Scientist: The target is the anti-sigma 70 protein, and the binder is a 90-residue minibinder.

Target sequence: MTKFEIVSEIATIVSILIKTDCEDVMWKKDNFIAFLNELGIRTEAGRELTNLSFNKLFRELSEDERELLIEQFNEGYEDIHRYLMMYASNF

Starting binder: SNNRSPSEMAFARGMFKNGFNFVKAVRAGAKKAAYKALAKLAKLSKTATKKELEKLIKFNQYLKDQAKGIPELAKAADELKKEVEKLKAQ

In silico complex, binder last:
């Protein structure tokens, strides 16, 4: 899977977590990463997600790829973006 | 909120794991795996609370939408949704 496909799957999971009132899973980053690993989300190399590789997935998206994600998740974008930025904000 | 019990976490993990296994199976055209995933969701529903059944109903709607390209799997997801709705009504 490409980085874009992996992040798209994560965004889909986030959208469904919000819609099913299960978003508590995302409140602590370590818990969310563990949850994603349990669901079988992996890096491009097929390795389990770590804090570092999770951040790298989002950091390495191109501007065009970010725009495509915004379009794909338009109805829930503000919520998804907010949660993902909360975890990817390391600066 | 952030005080979700271990049983509530186990339900969410089971629902998401089996639901996404269904979606992956649909995308691969692997009907046997898709039916197996739905069967596991049905087992999960038998011990679910009413709140958990509400969550599963919303998730089953997503599963049905994802299976629109394979009508028999979309029908199976819809049948599971109806079964869960019936359980919740009890």
């Amino acid at each position: 899977m490409t980085k874009f496909e992996i992040v798209s799957e994560i965004a889909t999971i986030v959208s469904i977590l919000i819609k099913t009132d299960c978003e508590d899973v995302m409140w602590k980053k370590d818990n969310f990463i563990a949850f994603l690993n349990e669901l079988g989300i992996r890096t491009e190399a097929g390795r389990e997600l770590t804090n570092l590789s999770f951040n790298k997935l989002f950091r390495e998206l191109s501007e065009d790829e970010r725009e495509l994600l915004i379009e794909q998740f338009n109805e829930g974008y503000e919520d998804i973006h907010r949660y993902l930025m909360m975890y990817a904000s390391n600066f | 909120s952030n005080n979700r019990s271990p049983s509530e976490m186990a339900f969410a993990r089971g629902m998401f794991k089996n639901g996404f296994n269904f979606v992956k199976a649909v995308r691969a055209g692997a009907k046997k795996a898709a039916y197996k995933a739905l069967a596991k969701l049905a087992k999960l529903s038998k011990t679910a609370t009413k709140k958990e059944l509400e969550k599963l109903i919303k998730f089953n709607q997503y599963l049905k939408d994802q299976a629109k390209g394979i009508p028999e799997l979309a029908k199976a997801a819809d049948e599971l949704k109806k079964e869960v709705e019936k359980l919740k009504a009890q």

What is the site like?

Colleague: It is mostly helical, with hydrophobic target residues such as I13, I16, L17, F35 and L39 alongside acidic ones such as D21, D24 and E38. The binder meets it with helices 1 and 3 and its N-terminal loop. Every structure and binding effect here is a computed estimate, not a measurement.

Scientist: What does M15L, in binder helix 1, do?

Colleague: It scores below the starting design. M15 only grazes target T20 and C22, and with leucine the binder cannot be placed reliably. Such light contacts do little to explain the loss.

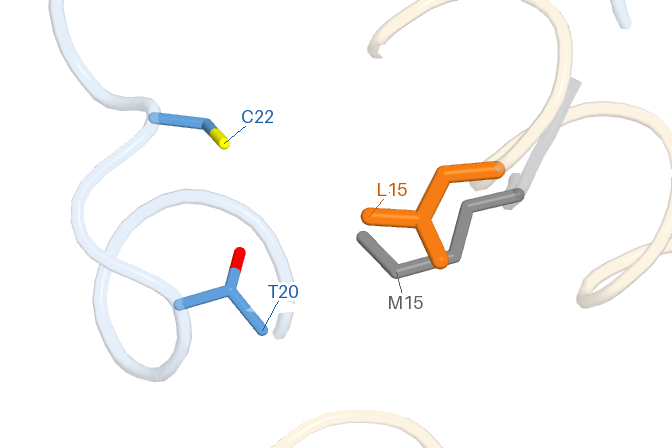
M15L near target T20 and C22, with the old side chain gray, the new one orange and target residues blue. The close-ups each come from a single predicted structure, whose polar contacts are dashed; some don't hold up in repeat predictions, and the text doesn't count them.

Scientist: And S1F, at the tip of the N-terminal loop?

Colleague: Predicted binding is about the same. Serine brushes target D24 and W27, while phenylalanine rests against target N31 and F35. The new packing brings no clear benefit, so the mutation is not kept.

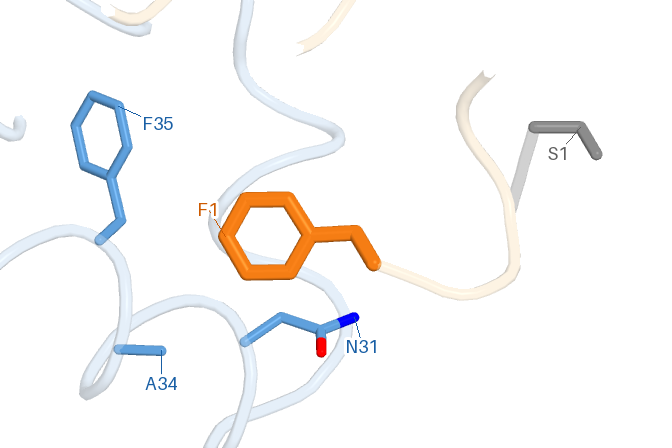
S1F near target N31, A34 and F35, with the old binder laid onto the new pose.

Scientist: What about reversing a charge in helix 1 with R13D?

Colleague: The calculation disfavors it. R13 lies against target E38, and the variant has no dependable pose. Aspartate would put one negative charge near another, so repulsion is a plausible cause.

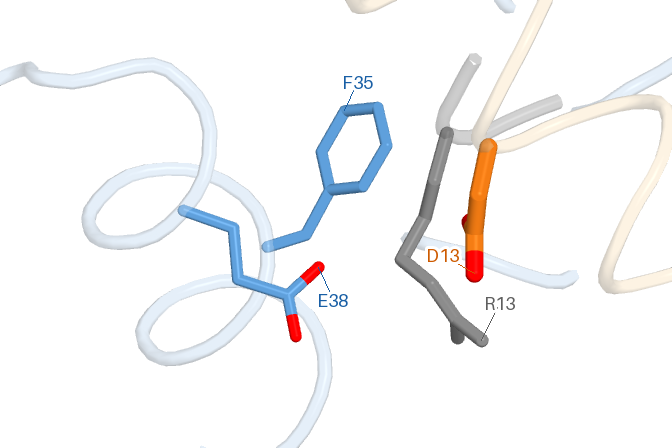
R13D beside target F35 and E38.

Scientist: How does R13V/F16Y, in the same helix, fare?

Colleague: Predicted binding is weaker than for the start, and the placement is uncertain. Binder F16 normally sits among target I16, L17, F35 and L39, where burying a hydroxyl could be costly. Valine also removes the positive charge near target E38, so either mutation could be responsible.

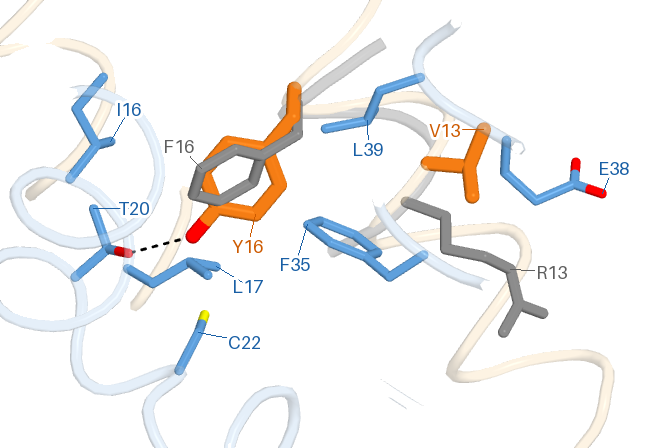
R13V/F16Y with target I16, L17, F35, E38 and L39.

Scientist: What happens with F59L, in helix 3?

Colleague: It scores far above the start and becomes the current lead. Both side chains contact target I16, but the contacts of helix 1 change. Binder F20 leaves target I16 and reaches E9 and I41, while binder V23 gains target T12. The smaller leucine may let the two helices settle more comfortably on the target.

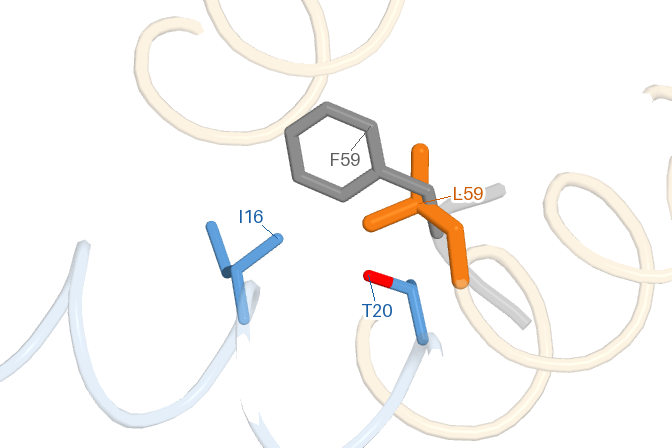
F59L beside target I16 and T20.

Scientist: With L59 in place, what does R4E/K58N do?

Colleague: It is expected to reduce affinity. In the current lead, R4 in the loop and K58 in helix 3 form salt bridges with target D24 and D21, respectively. Both disappear: E4 finds no lasting partner, and N58 lies against target K19 instead of T20. Binder K55 also loses its hydrogen bond to the target D21 backbone. This acidic edge seems to suit positive side chains.

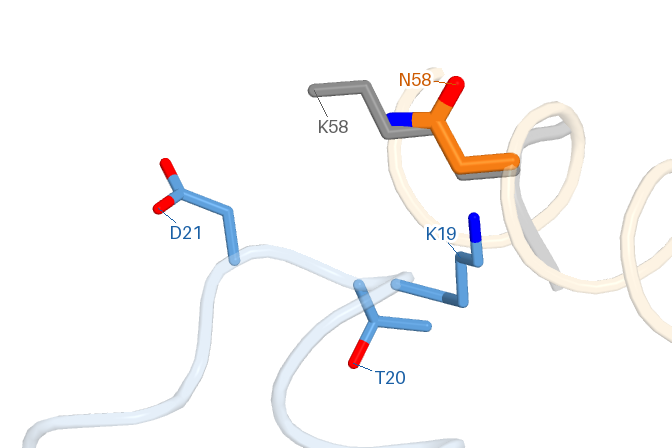
K58N with target K19, T20 and D21.

Scientist: And K24R/K55F, one mutation in each contacting helix?

Colleague: It is strongly disfavored by the calculation. Binder R24 turns a faint contact with target E9 into a salt bridge, and binder Y62 gains a hydrogen bond to target S15. However, F55 keeps the contact with target C22 without the lysine's hydrogen bonds to the backbone of target T20 and D21. That loss probably outweighs the gains, though neither mutation is seen alone.

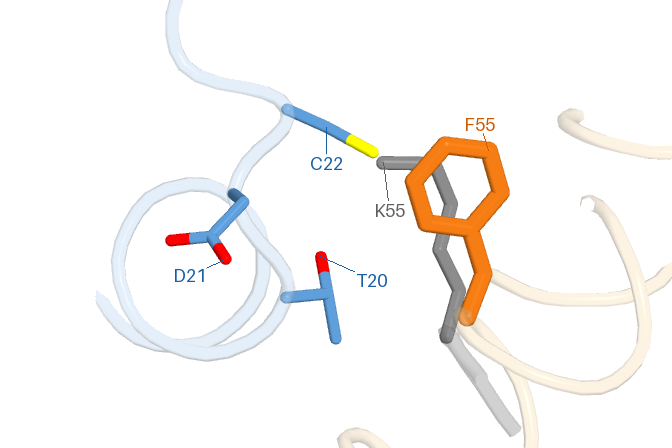
K55F with target T20, D21 and C22.

Scientist: What about G19Y/K58L?

Colleague: It scores far below the current lead, with no trustworthy pose. Binder G19, in helix 1, just reaches target I16, so there may be no room for tyrosine. Leucine at binder position 58 also cannot form the salt bridge to target D21. Both could contribute.

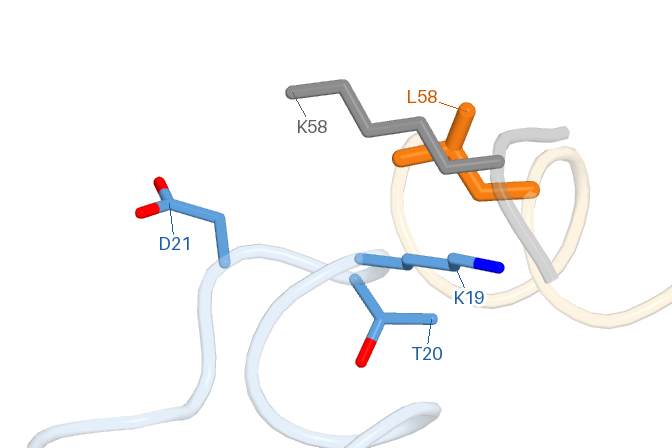
K58L with target K19, T20 and D21.

Scientist: And changing that lysine alone, with K58G?

Colleague: Predicted binding is weaker. Glycine loses the packing against target T20 and the salt bridge to D21, and only skims K19. Binder K55 picks up packing on target T20, apparently too little to compensate. This suggests that K58 matters in itself, although glycine may also loosen the helix.

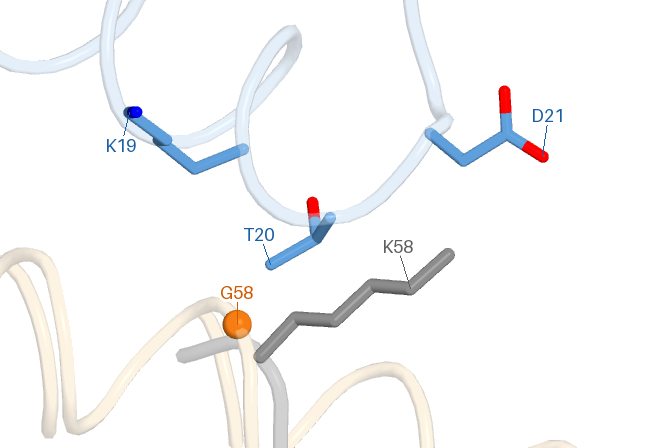
K58G with target K19, T20 and D21.

Scientist: How does R4I/L59S compare?

Colleague: A large drop in affinity is expected, and the binder's position is unresolved. Isoleucine cannot replace the salt bridge to target D24, and serine is small and polar where leucine covers target I16. Their separate effects are unknown.

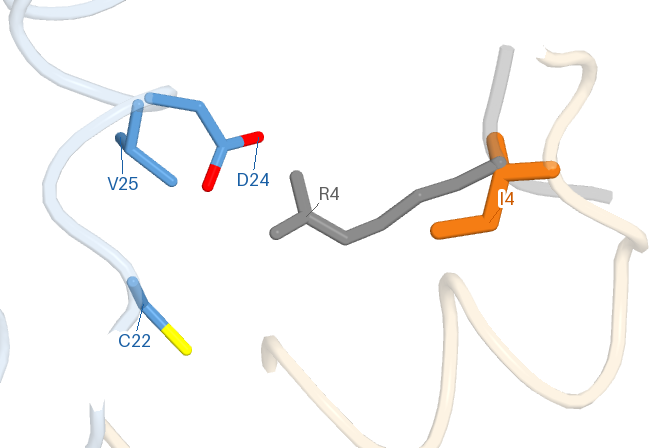
R4I near target C22, D24 and V25, with the variant laid onto the earlier design's pose.

Scientist: What do two leucines in helix 1, A12L/F20L, do?

Colleague: They are expected to enhance affinity, and join F59L in the current lead. Binder L12 lightly touches target C22, where alanine has no stable contact. L20 keeps the phenylalanine's contacts with target E9, T12 and I13 but gives up I41. Meanwhile, binder F16 gains target I13 and binder K24 packs against target E9. Helix 1 may fit more closely, but the credit belongs to the pair.

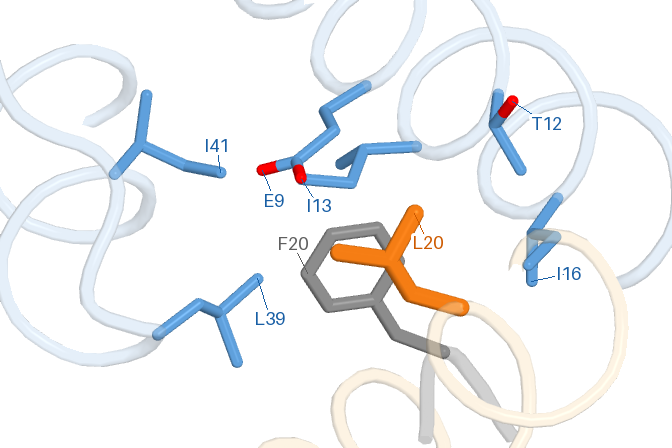
F20L among target E9, T12, I13 and I41.

Scientist: On that background, what about F16H?

Colleague: It scores about level, so F16 stays. Histidine retains target I16, L17, F35 and L39 while losing I13 and C22. A flat ring of similar size seems to be enough here, even a more polar one.

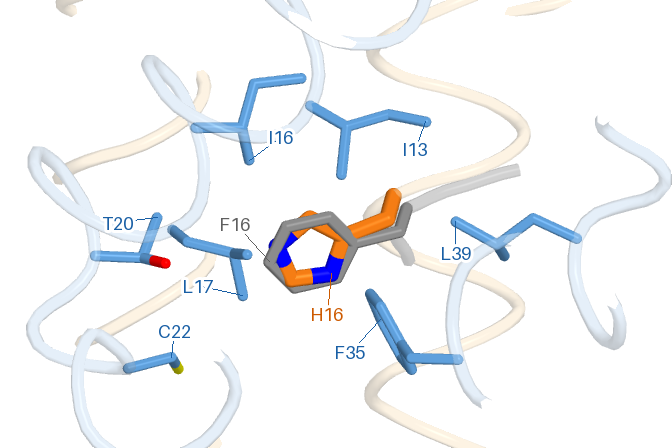
F16H among target I13, I16, L17, C22, F35 and L39.

Scientist: And L20V/Y62A?

Colleague: Predicted binding is much weaker. Binder V20 no longer reaches target T12. In helix 3, A62 keeps target K19 but loses the tyrosine's packing on S15 and I16. Binder D65 also comes near target E75, a like charge. Trimming both side chains probably leaves the target helix poorly covered.

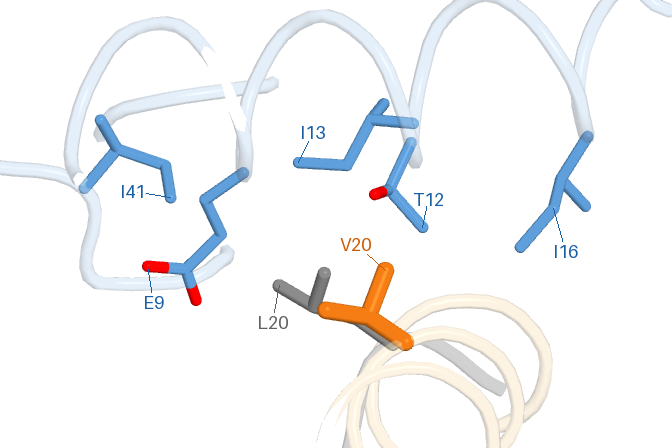
L20V with target E9, T12, I13 and I16.

Scientist: What does R13M/V23L do in helix 1?

Colleague: The calculation shows no real preference, so the current lead stands. Methionine trades the salt bridge with target E38 for broader packing across F35, E38 and L39. Binder L23 contacts target I16 instead of T12, and binder L20 loses target E9. The gains and losses may cancel.

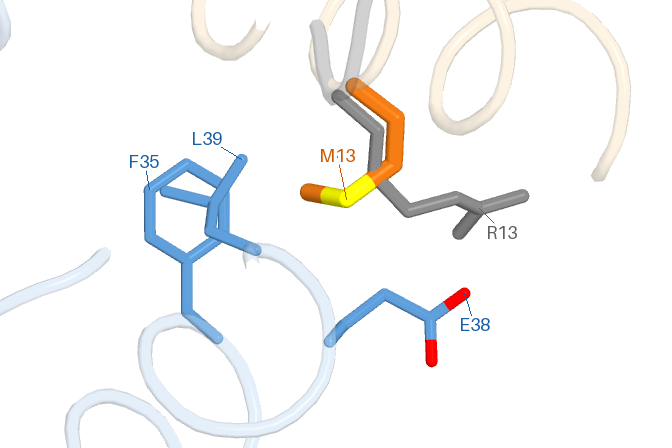
R13M beside target F35, E38 and L39.

Scientist: How about Q66E, in helix 3?

Colleague: Predicted affinity is essentially unchanged, and the mutation is not kept. Neither side chain makes a lasting contact with the target, which may be why the added charge matters little.

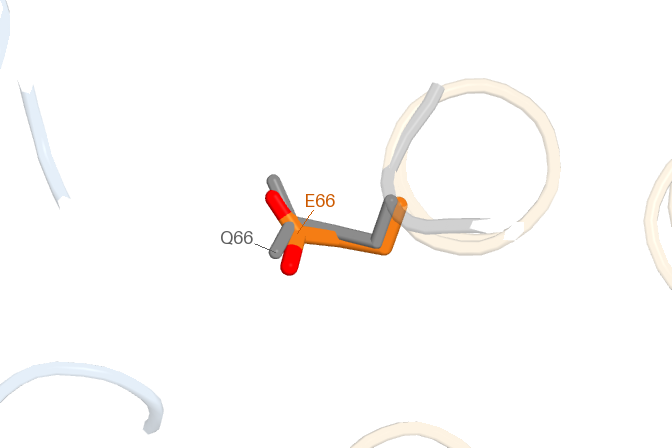
Q66E, with no target residue close enough to draw.

Scientist: And S1L?

Colleague: It scores about the same as the current lead, so serine stays. Serine lies against target W27, and leucine against target K28. As with S1F, the loop tip changes partners to little effect.

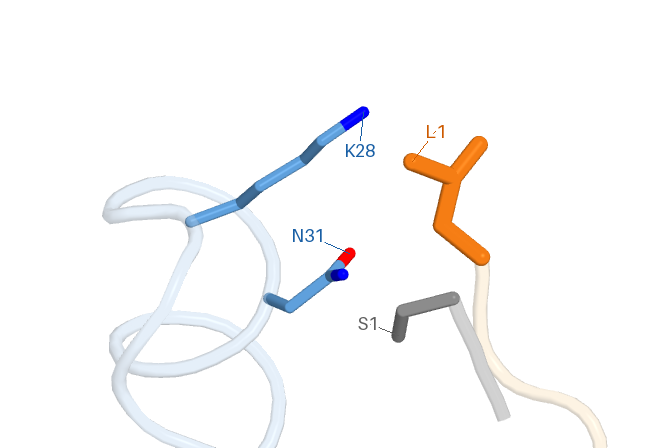
S1L near target K28 and N31, with the old binder laid onto the new pose.

Scientist: Which variant comes out best overall?

Colleague: The one carrying A12L/F20L/F59L, which scores far above the start and has a confidently predicted interface.

Final binder: SNNRSPSEMAFLRGMFKNGLNFVKAVRAGAKKAAYKALAKLAKLSKTATKKELEKLIKLNQYLKDQAKGIPELAKAADELKKEVEKLKAQ

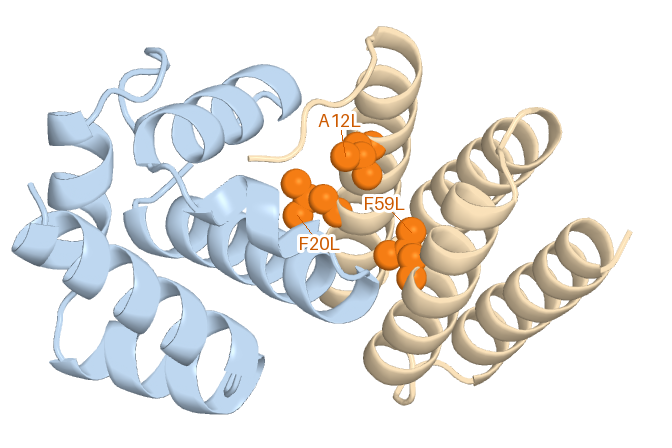
The whole final complex, with the target pale blue, the binder pale orange and side chains that differ from the start as orange spheres.

Scientist: So what does this target want from a binder?

Colleague: The predictions favor a hydrophobic center with carefully sized side chains. The clearest preference is for leucine over phenylalanine at binder position 59, against target I16. Leucine at position 20 is favored together with leucine at 12. A ring at position 16, either phenylalanine or histidine, covers target I16, L17, F35 and L39, while binder Y62 spans target S15, I16 and K19.

At the edge, they favor positive side chains: binder K58 facing target D21 and, judging from paired mutations, binder R4 facing target D24 and binder K55 donating hydrogen bonds to the target backbone. Binder position 13 accepts arginine, or methionine alongside V23L.

They disfavor aspartate at binder position 13, leucine at 15 and glycine at 58. Paired mutations also argue, less directly, against bulk at 19 and against shrinking 20 to valine, 59 to serine or 62 to alanine.